Computed mutation notes on an antibody Fv against acyl carrier protein

Target, acyl carrier protein from Bacillota: MTTFERVKNIIVDSLSCDADQVTLEANLKEDLDADSLEAVELIMAIEDEFGIEIPDEVSTTISTVQQIVDYIDQNA
Starting design, an antibody Fv numbered sequentially along each chain: VH: EVQLQQSGAELVKPGASVKLSCKASGYTFTSYVMHWVKQRPGRGLEWIGRIYPKNGEVKYNLKFKSKATLTVDKPSSTAYMQLSSLTSEDSAVYYCARAGYVFGAGMDYWGQGTTLTVSS VL: QAVVTQESALTTSPGETVTLTCRSSTGAVTTSNYANWVQEKPRHLFTGLIGGRNIRVPGVPARFSGSLIGNKAALTITGAQTEDEAIYFCALRYRSVYVFGGGTKLTVL

Predicted complex (target, then binder):
Amino acid sequence: MTTFERVKNIIVDSLSCDADQVTLEANLKEDLDADSLEAVELIMAIEDEFGIEIPDEVSTTISTVQQIVDYIDQNA
Amino acid sequence: EVQLQQSGAELVKPGASVKLSCKASGYTFTSYVMHWVKQRPGRGLEWIGRIYPKNGEVKYNLKFKSKATLTVDKPSSTAYMQLSSLTSEDSAVYYCARAGYVFGAGMDYWGQGTTLTVSS
Amino acid sequence: QAVVTQESALTTSPGETVTLTCRSSTGAVTTSNYANWVQEKPRHLFTGLIGGRNIRVPGVPARFSGSLIGNKAALTITGAQTEDEAIYFCALRYRSVYVFGGGTKLTVL
Repeated sequence: MTTFERVKNIIVDSLSCDADQVTLEANLKEDLDADSLEAVELIMAIEDEFGIEIPDEVSTTISTVQQIVDYIDQNA
Repeated sequence: EVQLQQSGAELVKPGASVKLSCKASGYTFTSYVMHWVKQRPGRGLEWIGRIYPKNGEVKYNLKFKSKATLTVDKPSSTAYMQLSSLTSEDSAVYYCARAGYVFGAGMDYWGQGTTLTVSS
Repeated sequence: QAVVTQESALTTSPGETVTLTCRSSTGAVTTSNYANWVQEKPRHLFTGLIGGRNIRVPGVPARFSGSLIGNKAALTITGAQTEDEAIYFCALRYRSVYVFGGGTKLTVL
């Protein structure tokens, strides 16, 4: 599976959203209706899936699925 | 070692309010979500809500939204739950539980519980 | 509101494999429900066993495992021990909120 496909599965699980809503361009809050707590918990799930750490400075700047995928591809 | 130390047993009258505490140690308090759970005999466990200590953001079970208020004090690494307008239905053991570091979705470490008795 | 259902009681013997189940009133339990399992021992001693995505909490014995079986979440104890006698709760996540099952009393004879 691609990084995007793995990230998408985690987002669908964490936010209980339709898979079709999860595109690379999707905004976590605006398009997927994540609130701040849900976003934190999603980042924690991403860290665990990929065996990485996402510093708070980075996680607070992440707003789109593409940004999550890019961070993983650069750091995993 | 992760520890969650809860405040002592409370005996209160109906209509009063109470504030229960949960002091965390052995980990970075602001980095983990904290859950609160109610246990009554024969009624199992009920999830009350959770709070993210870093920013104070809270989610409640709708059943408890007008009953419980979750807050934190970051300097003391302490989570609080205030219960208002107490009735006999609020007599229970209340737990704090940390969200699991690995996934944030589990409840890996639990406090010892605080027994609340509401008696007229 | 969703109702989460567990067996009221199960009995097993030391060395046997036992499976506890956790069912959702809303339908099949999926990975989106982040099923998690907690053990209660006497005097309100609660310990997390399985976190979301069936990951064992660090320090929990390897005989405990989580899975999805037949539209339910399952906790399997492979080679039960007498110390495993306890009450086991599952919790299912429904978008940011959790619902606990009623708990299963496991007796090990």
All structures and binding outcomes in these notes were computed with a structure prediction model; none were measured.

1. The first design carried VL S96R, in CDR-L3. In the parent sequence, here the starting design, S96 hydrogen-bonded to target E38 and packed against it. Binding with S96R was predicted to worsen, so the parent sequence stayed as it was. The model gave no reliable placement for R96, so its new contacts are unknown. An arginine should suit an acidic neighbor by charge, so the likelier problem was its bulk in a spot that had held a small serine.

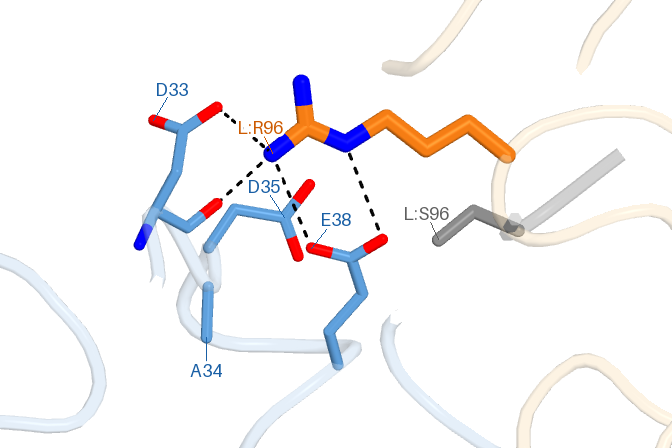
Close-up of VL S96R near target D33, A34, D35 and E38, with the old side chain gray, the new one orange and the target's residues blue. Here and below, any dashes link polar atoms that lie close in one sampled model; the text goes by what most predictions agree on, which may be fewer bonds.

2. The next design carried VL Y34N, in CDR-L1. Y34 packed on target D13 and S14 and hydrogen-bonded to S14. The Y34N variant was predicted to lose affinity for the target, and by a large margin; the parent sequence was kept. No trustworthy contacts were predicted for N34. Asparagine is polar but small and has no aromatic ring, so the loss of tyrosine's packing surface probably mattered.

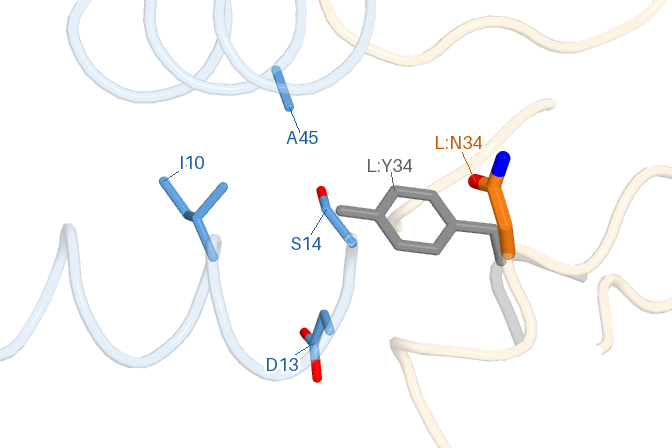
Close-up of VL Y34N, laid onto the earlier design's pose, with target I10, D13, S14 and A45.

3. VL T31V changed another CDR-L1 residue. T31 hydrogen-bonded to target D13. Mutation: T31V | predicted binding call: weakened relative to the running best. The parent sequence did not change. The position of V31 was too uncertain to read contacts from. Valine is close to threonine in size but has no hydroxyl, so the lost hydrogen bond to D13 was the likely cost.

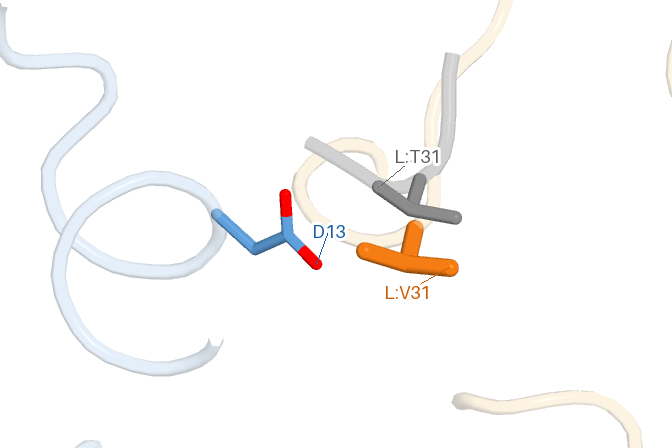
Close-up of VL T31V, laid onto the earlier design's pose, with target D13.

4. VL Y34H returned to the tyrosine that packed on target D13 and S14 and hydrogen-bonded to S14. In this model, Y34H appeared to leave the binder worse at binding the target, and the parent sequence stood. H34 could not be placed with confidence. Histidine keeps an aromatic ring, but a smaller one without tyrosine's hydroxyl, which may be why it was a poor substitute.

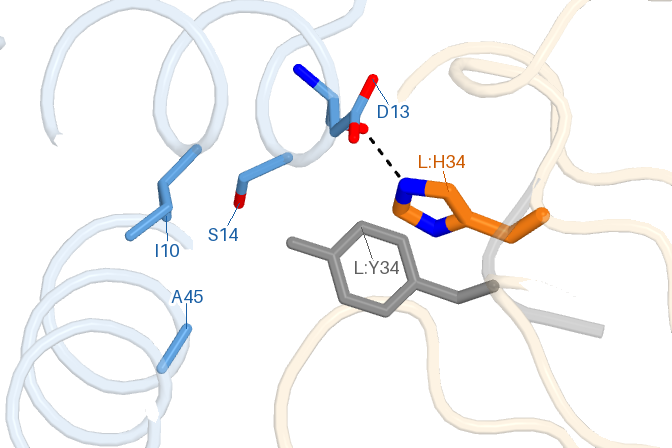
Close-up of VL Y34H with target I10, D13, S14 and A45.

5. This design carried VH E57Q, in CDR-H2, where E57 packed on target S36. Assuming the binder acquired E57Q, the complex with the target was predicted to be less stable. The parent sequence was retained. Contacts for Q57 were not resolved. The mutation removed a negative charge while nearly preserving size, and the parent's contacts do not explain why that should hurt.

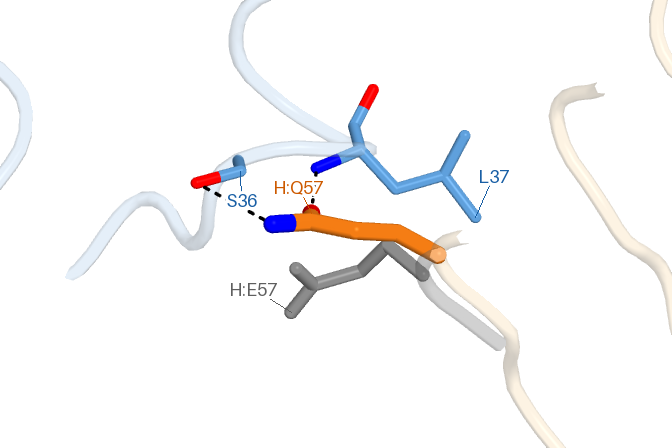
Close-up of VH E57Q with target S36 and L37.

6. Three VH mutations went in together: S31M in CDR-H1, and V102Y and F103E in CDR-H3. S31 only grazed target M44, V102 packed on D48, and F103 made slight contact with E41. Entry S31M, V102Y, F103E — predicted effect: unfavorable for binding. The parent sequence carried on unaltered. None of the three new side chains had a dependable position. F103E placed an acid near target E41, so charge repulsion was a plausible contributor, but the design cannot separate the three.

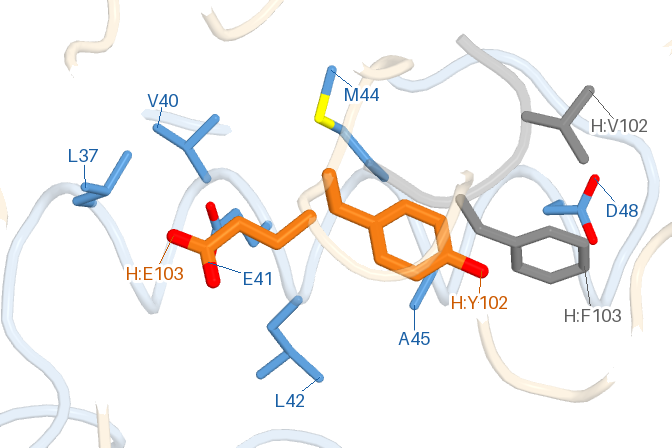
Close-up of VH V102Y and F103E, laid onto the earlier design's pose, with target L37, V40, E41, L42, M44, A45 and D48.

7. VH R50Q altered a CDR-H2 residue that packed on target L37 and formed a salt bridge with E41. Binding with R50Q was predicted to worsen greatly, and the parent sequence remained in place. The model offered no firm contacts for Q50. Glutamine is polar but uncharged, so it could not replace the salt bridge, the probable source of the loss.

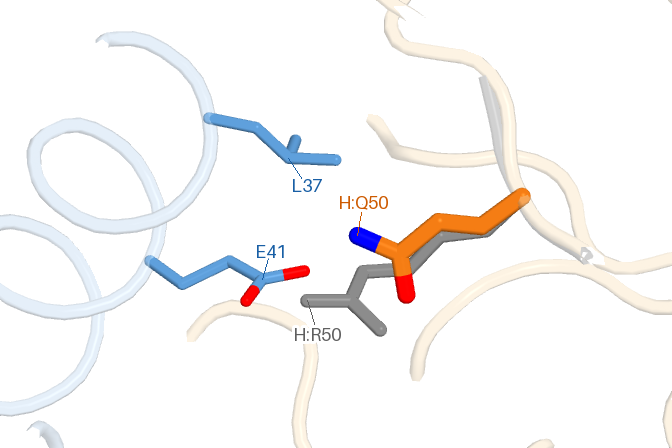
Close-up of VH R50Q, laid onto the earlier design's pose, with target L37 and E41.

8. VH K59Y also fell in CDR-H2. K59 formed a salt bridge with target D35. The K59Y variant was predicted to lose much of its affinity for the target, so K59 stayed in the parent sequence. Where Y59 would sit was unclear. Tyrosine brings an aromatic ring but no positive charge, and the missing attraction to D35 is the simplest explanation.

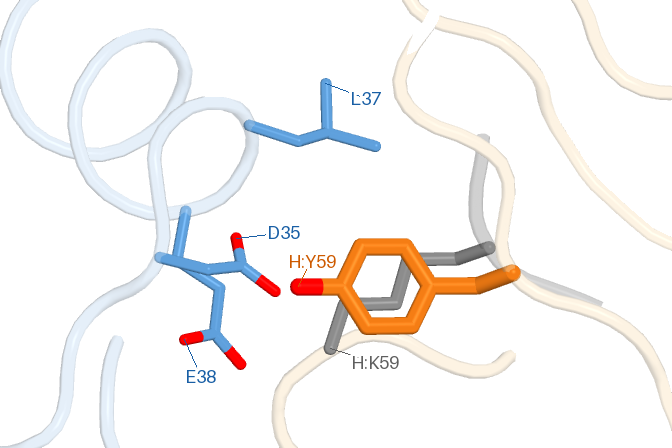
Close-up of VH K59Y, laid onto the earlier design's pose, with target D35, L37 and E38.

9. VH S31L tested CDR-H1 alone. S31 had only marginal contact with target M44. Mutation: S31L | predicted binding call: weakened relative to the running best. The parent sequence kept its serine. L31 had no well-defined contacts. A nonpolar side chain near a methionine might have seemed compatible, and the available contacts do not explain the loss.

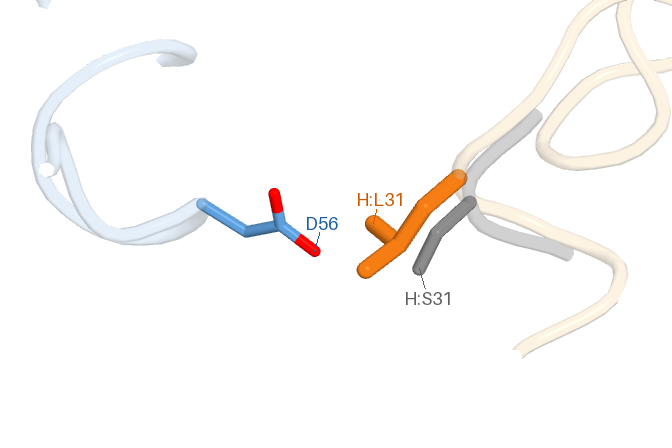
Close-up of VH S31L, laid onto the earlier design's pose, with target D56.

10. VL R95K, in CDR-L3, exchanged one basic residue for another. R95 hydrogen-bonded to the backbone of target L15 and D33, packed on L15 and E38, and formed a salt bridge with E38. In this model, R95K appeared to leave the binder worse at binding the target; the parent sequence was not updated. K95's contacts could not be assigned. Lysine keeps the positive charge but has fewer hydrogen-bonding groups, so it probably could not sustain the same set of contacts.

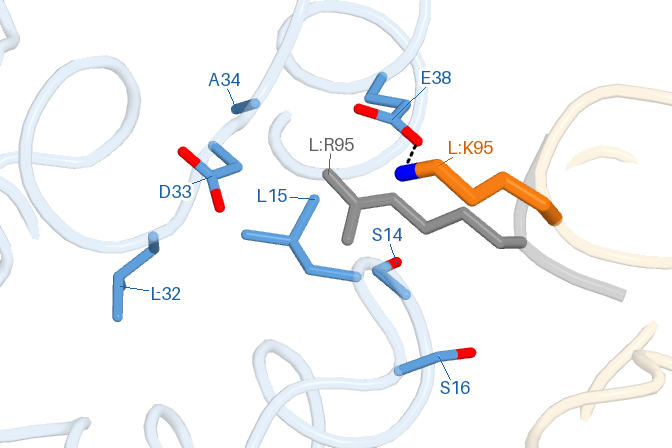
Close-up of VL R95K with target S14, L15, S16, L32, D33, A34 and E38.

11. This design combined VH V33F in CDR-H1 with VL S32N and Y34F in CDR-L1. V33 lightly touched target L37 and E41. S32 hydrogen-bonded to D13 and packed on it, while Y34 packed on D13 and S14 and hydrogen-bonded to S14. Assuming the binder acquired all three, the complex with the target was predicted to be less stable, and the parent sequence again held. The replacements had no settled contacts. Y34F removed a hydroxyl that could hydrogen-bond, a plausible cost, though the three effects were not isolated.

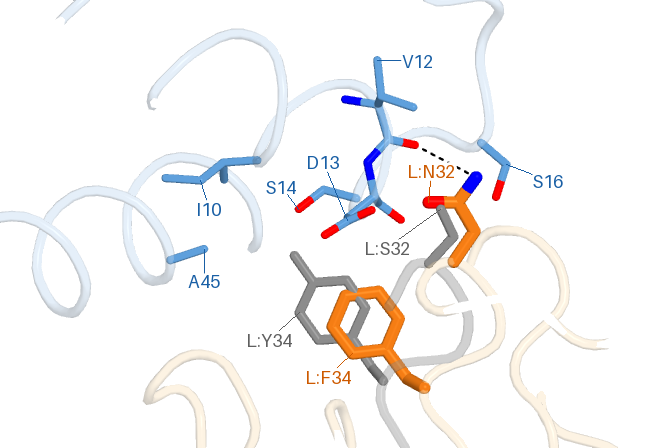
Close-up of VL S32N and Y34F with target I10, V12, D13, S14, S16 and A45.

12. VH Y101I and V102G, both in CDR-H3, were joined by VL R53K in CDR-L2. Y101 had no lasting target contact, V102 packed on target D48, and R53 formed salt bridges with D13 and E49. Entry Y101I, V102G, R53K — predicted effect: favorable for binding. All three mutations entered the parent sequence. I101 now packed on L37 and M44, and G102 made a backbone hydrogen bond to E41, while K53 had no steady contact. VH V33 gained packing on L37, and VH R50 shifted its salt bridge from E41 to D35. VH E57 gained a hydrogen bond to the backbone of S36, but VH Y52 lost its packing on V40 and VL R95 its packing on E38. The new nonpolar contact from I101 probably helped, but the gain belongs to the combination.

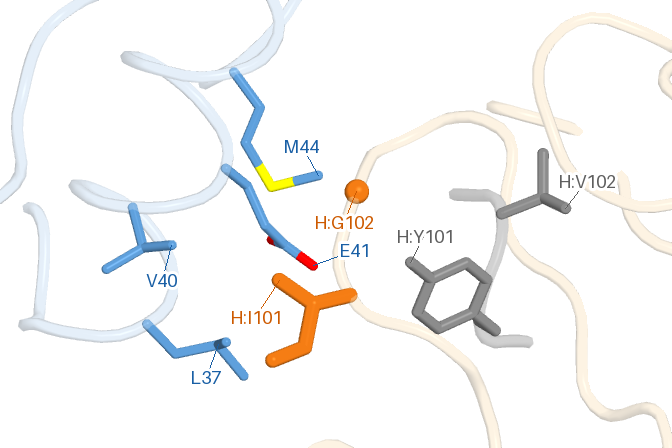
Close-up of VH Y101I and V102G, with the old binder laid onto the new pose, and target L37, V40, E41 and M44.

13. The next design carried VH R50L and N55T, both in CDR-H2, with VL R95S. In the updated parent sequence, R50 formed a salt bridge with target D35 and packed on L37, and N55 brushed S36. R95 hydrogen-bonded to the backbone of L15 and L32 and packed on L15 and D33. Binding with the three mutations was predicted to worsen greatly, so none was kept. The new side chains lacked a credible arrangement. Two positive charges facing an acidic surface were removed, a likely cause, though their shares and that of N55T cannot be told apart.

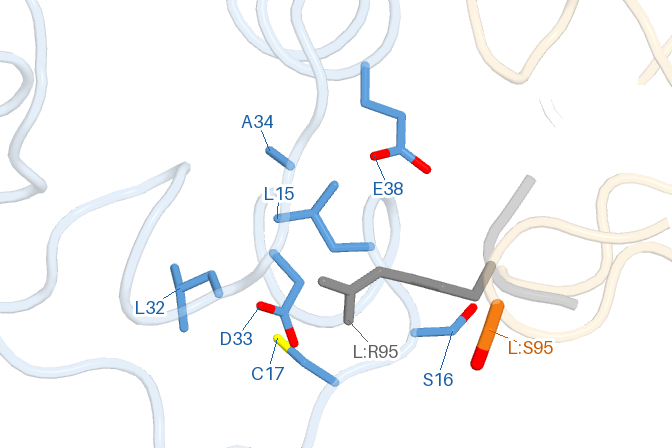
Close-up of VL R95S, laid onto the earlier design's pose, with target L15, S16, C17, L32, D33, A34 and E38.

14. VH N55H changed the CDR-H2 residue that had only slight contact with target S36. The N55H variant was predicted to keep about the affinity of the running best, and the parent sequence retained N55. H55 hydrogen-bonded to S36 and packed on it, and VH K59 gained a salt bridge with E38. Those contacts should favor binding, yet no net gain was predicted, and the contacts do not show what offset them.

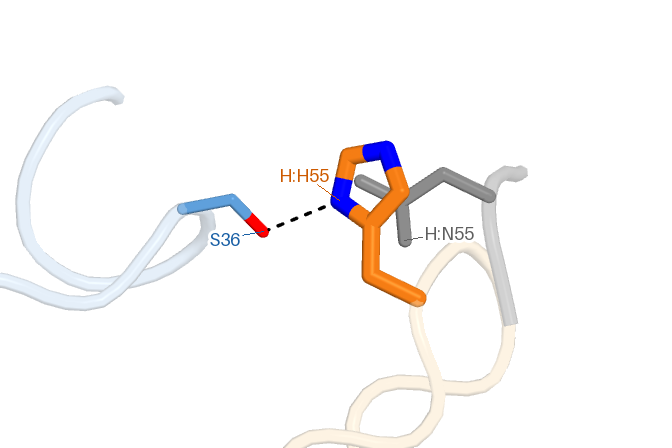
Close-up of VH N55H with target S36.

15. VH N55Y and E57H were combined with VL R95W. N55 just reached target S36. E57 lay near the like-charged D35, packed on D35 and S36, and hydrogen-bonded to S36 and to the backbone of S36 and L37. R95 hydrogen-bonded to the backbone of L15 and L32 and packed on L15 and D33. Mutations: N55Y, E57H, R95W | predicted binding call: weakened relative to the running best. The parent sequence was left alone. Y55 packed on S36, and H57 kept E57's contacts except the hydrogen bond to the L37 backbone. W95 packed on L15 and S16 but made no hydrogen bonds. Elsewhere, VH K59 gained a salt bridge with E38, VH F103 packing on L42, and VL K53 a salt bridge with D48, while VL Y34 lost a hydrogen bond to D13. The uncharged W95 was probably a poor stand-in for R95, but the three mutations were not separated.

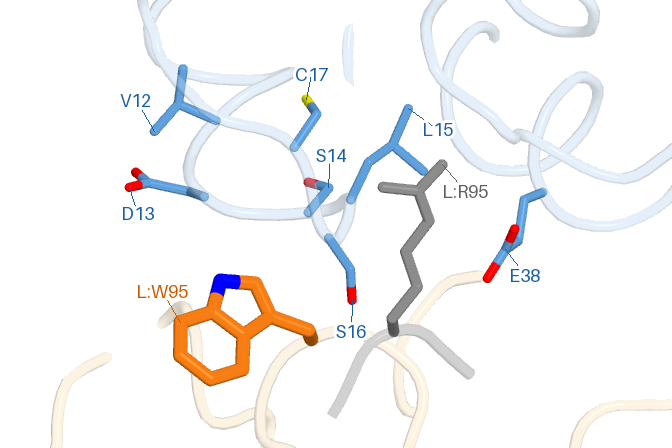
Close-up of VL R95W with target V12, D13, S14, L15, S16, C17 and E38.

16. VH N55T was now tried alone, at the residue that scarcely met target S36. In this model, N55T appeared to leave the binder better at binding the target, and T55 joined the parent sequence. T55 still made only passing contact with S36, and VH E57 lost its hydrogen bond to the backbone of L37. These contacts do not account for the predicted gain.

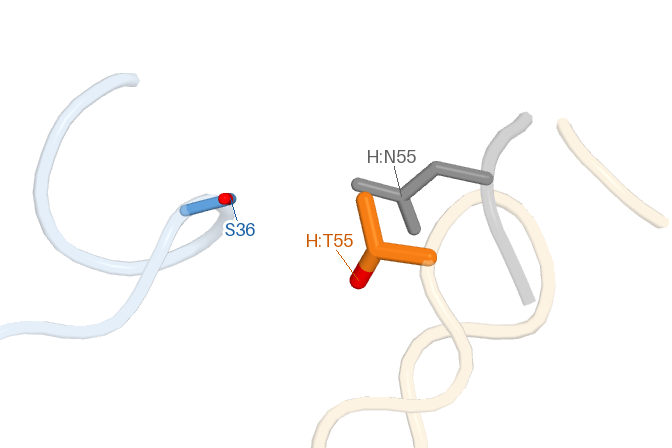
Close-up of VH N55T with target S36.

17. VH I101S was combined with VL R95T and S96R. In the current parent sequence, I101 packed on target L37. R95 hydrogen-bonded to the backbone of L15 and C17 and packed on L15, and S96 hydrogen-bonded to E38. Assuming the binder acquired all three, the complex with the target was predicted to be far less stable, and the parent sequence stayed put. No contacts could be read for the replacements. The design gave up a nonpolar contact and the arginine at 95 while adding bulk at 96. Each could have contributed, and only S96R had been tested alone, with a predicted loss in the starting design.

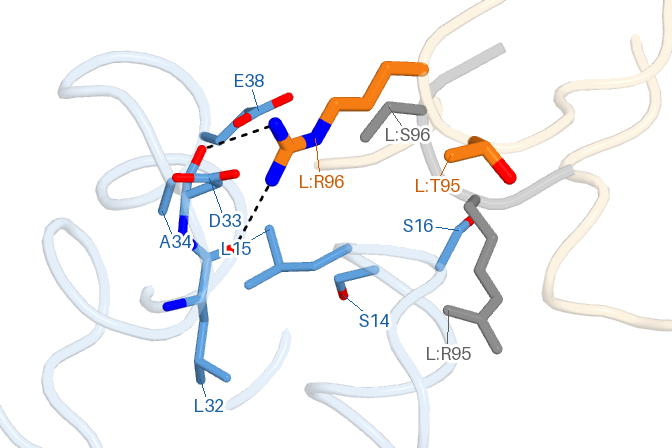
Close-up of VL R95T and S96R with target S14, L15, S16, L32, D33, A34 and E38.

18. VH E57V returned to the CDR-H2 glutamate. E57 lay near the like-charged target D35, packed on D35 and S36, and hydrogen-bonded to S36 and its backbone. Entry E57V — predicted effect: favorable for binding. V57 entered the parent sequence. It packed on D35 and gave up the contacts with S36, while VH T55 now hydrogen-bonded to S36 and packed on it, and VL R95 gained a hydrogen bond to the backbone of V12. A small nonpolar residue may suit this spot better than an acid beside D35. Charge removal alone is not a sufficient explanation, since E57Q was predicted to weaken the starting design.

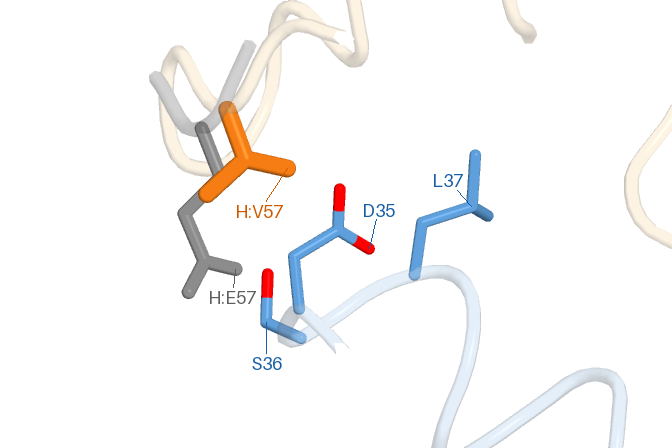
Close-up of VH E57V with target D35, S36 and L37.

The last parent sequence was the best design overall. It carried VH N55T, E57V, Y101I and V102G with VL R53K, and was predicted to bind far better than the starting design.

Final design: VH: EVQLQQSGAELVKPGASVKLSCKASGYTFTSYVMHWVKQRPGRGLEWIGRIYPKTGVVKYNLKFKSKATLTVDKPSSTAYMQLSSLTSEDSAVYYCARAGIGFGAGMDYWGQGTTLTVSS VL: QAVVTQESALTTSPGETVTLTCRSSTGAVTTSNYANWVQEKPRHLFTGLIGGKNIRVPGVPARFSGSLIGNKAALTITGAQTEDEAIYFCALRYRSVYVFGGGTKLTVL

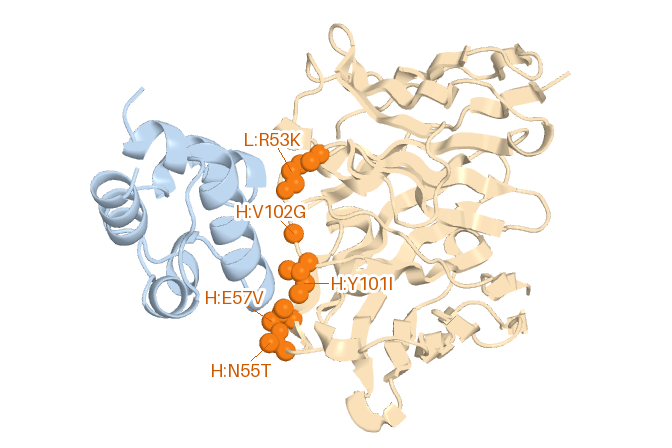
The whole final complex, with the target pale blue, the binder pale orange, and the side chains that differ from the start as orange spheres.

What the predictions favor is a binder that answers this target's acidic surface with well-placed positive charge. In the final model, VH R50 formed salt bridges with target D35 and E38, and VH K59 with D33 and E38. Both positions call for a basic side chain: R50Q and K59Y were each predicted to be far worse. VL R95 also looked important, hydrogen-bonding to the backbone of V12, L15 and C17. There, positive charge was not enough, since even lysine was predicted to be worse; the serine, tryptophan and threonine replacements also accompanied losses, but only in combinations.

Around target L37, the predictions favor nonpolar contact. VH V33, Y52 and I101 packed on it, along with R50. VH F103 packed on S14, E41, L42 and A45, so an aromatic residue fits there; an acid at 103 was tried only in a losing combination. The support for I101 and G102 likewise comes from a combination.

Along the D13 and S14 edge, VL T31 favored a hydroxyl, and VL Y34 favored tyrosine over asparagine or histidine. VL S96 favored a small polar residue beside E38, not a bulky arginine. In CDR-H2, threonine was favored at VH 55 over asparagine, with histidine no improvement, and valine was favored over glutamate at VH 57, although glutamine had failed there in an earlier background. The things to avoid are losing the basic residues, adding acids near the target's own, and crowding small polar positions. VH S31 is a caution: leucine was predicted to be worse there for no visible reason, so light contact does not make a position free to change.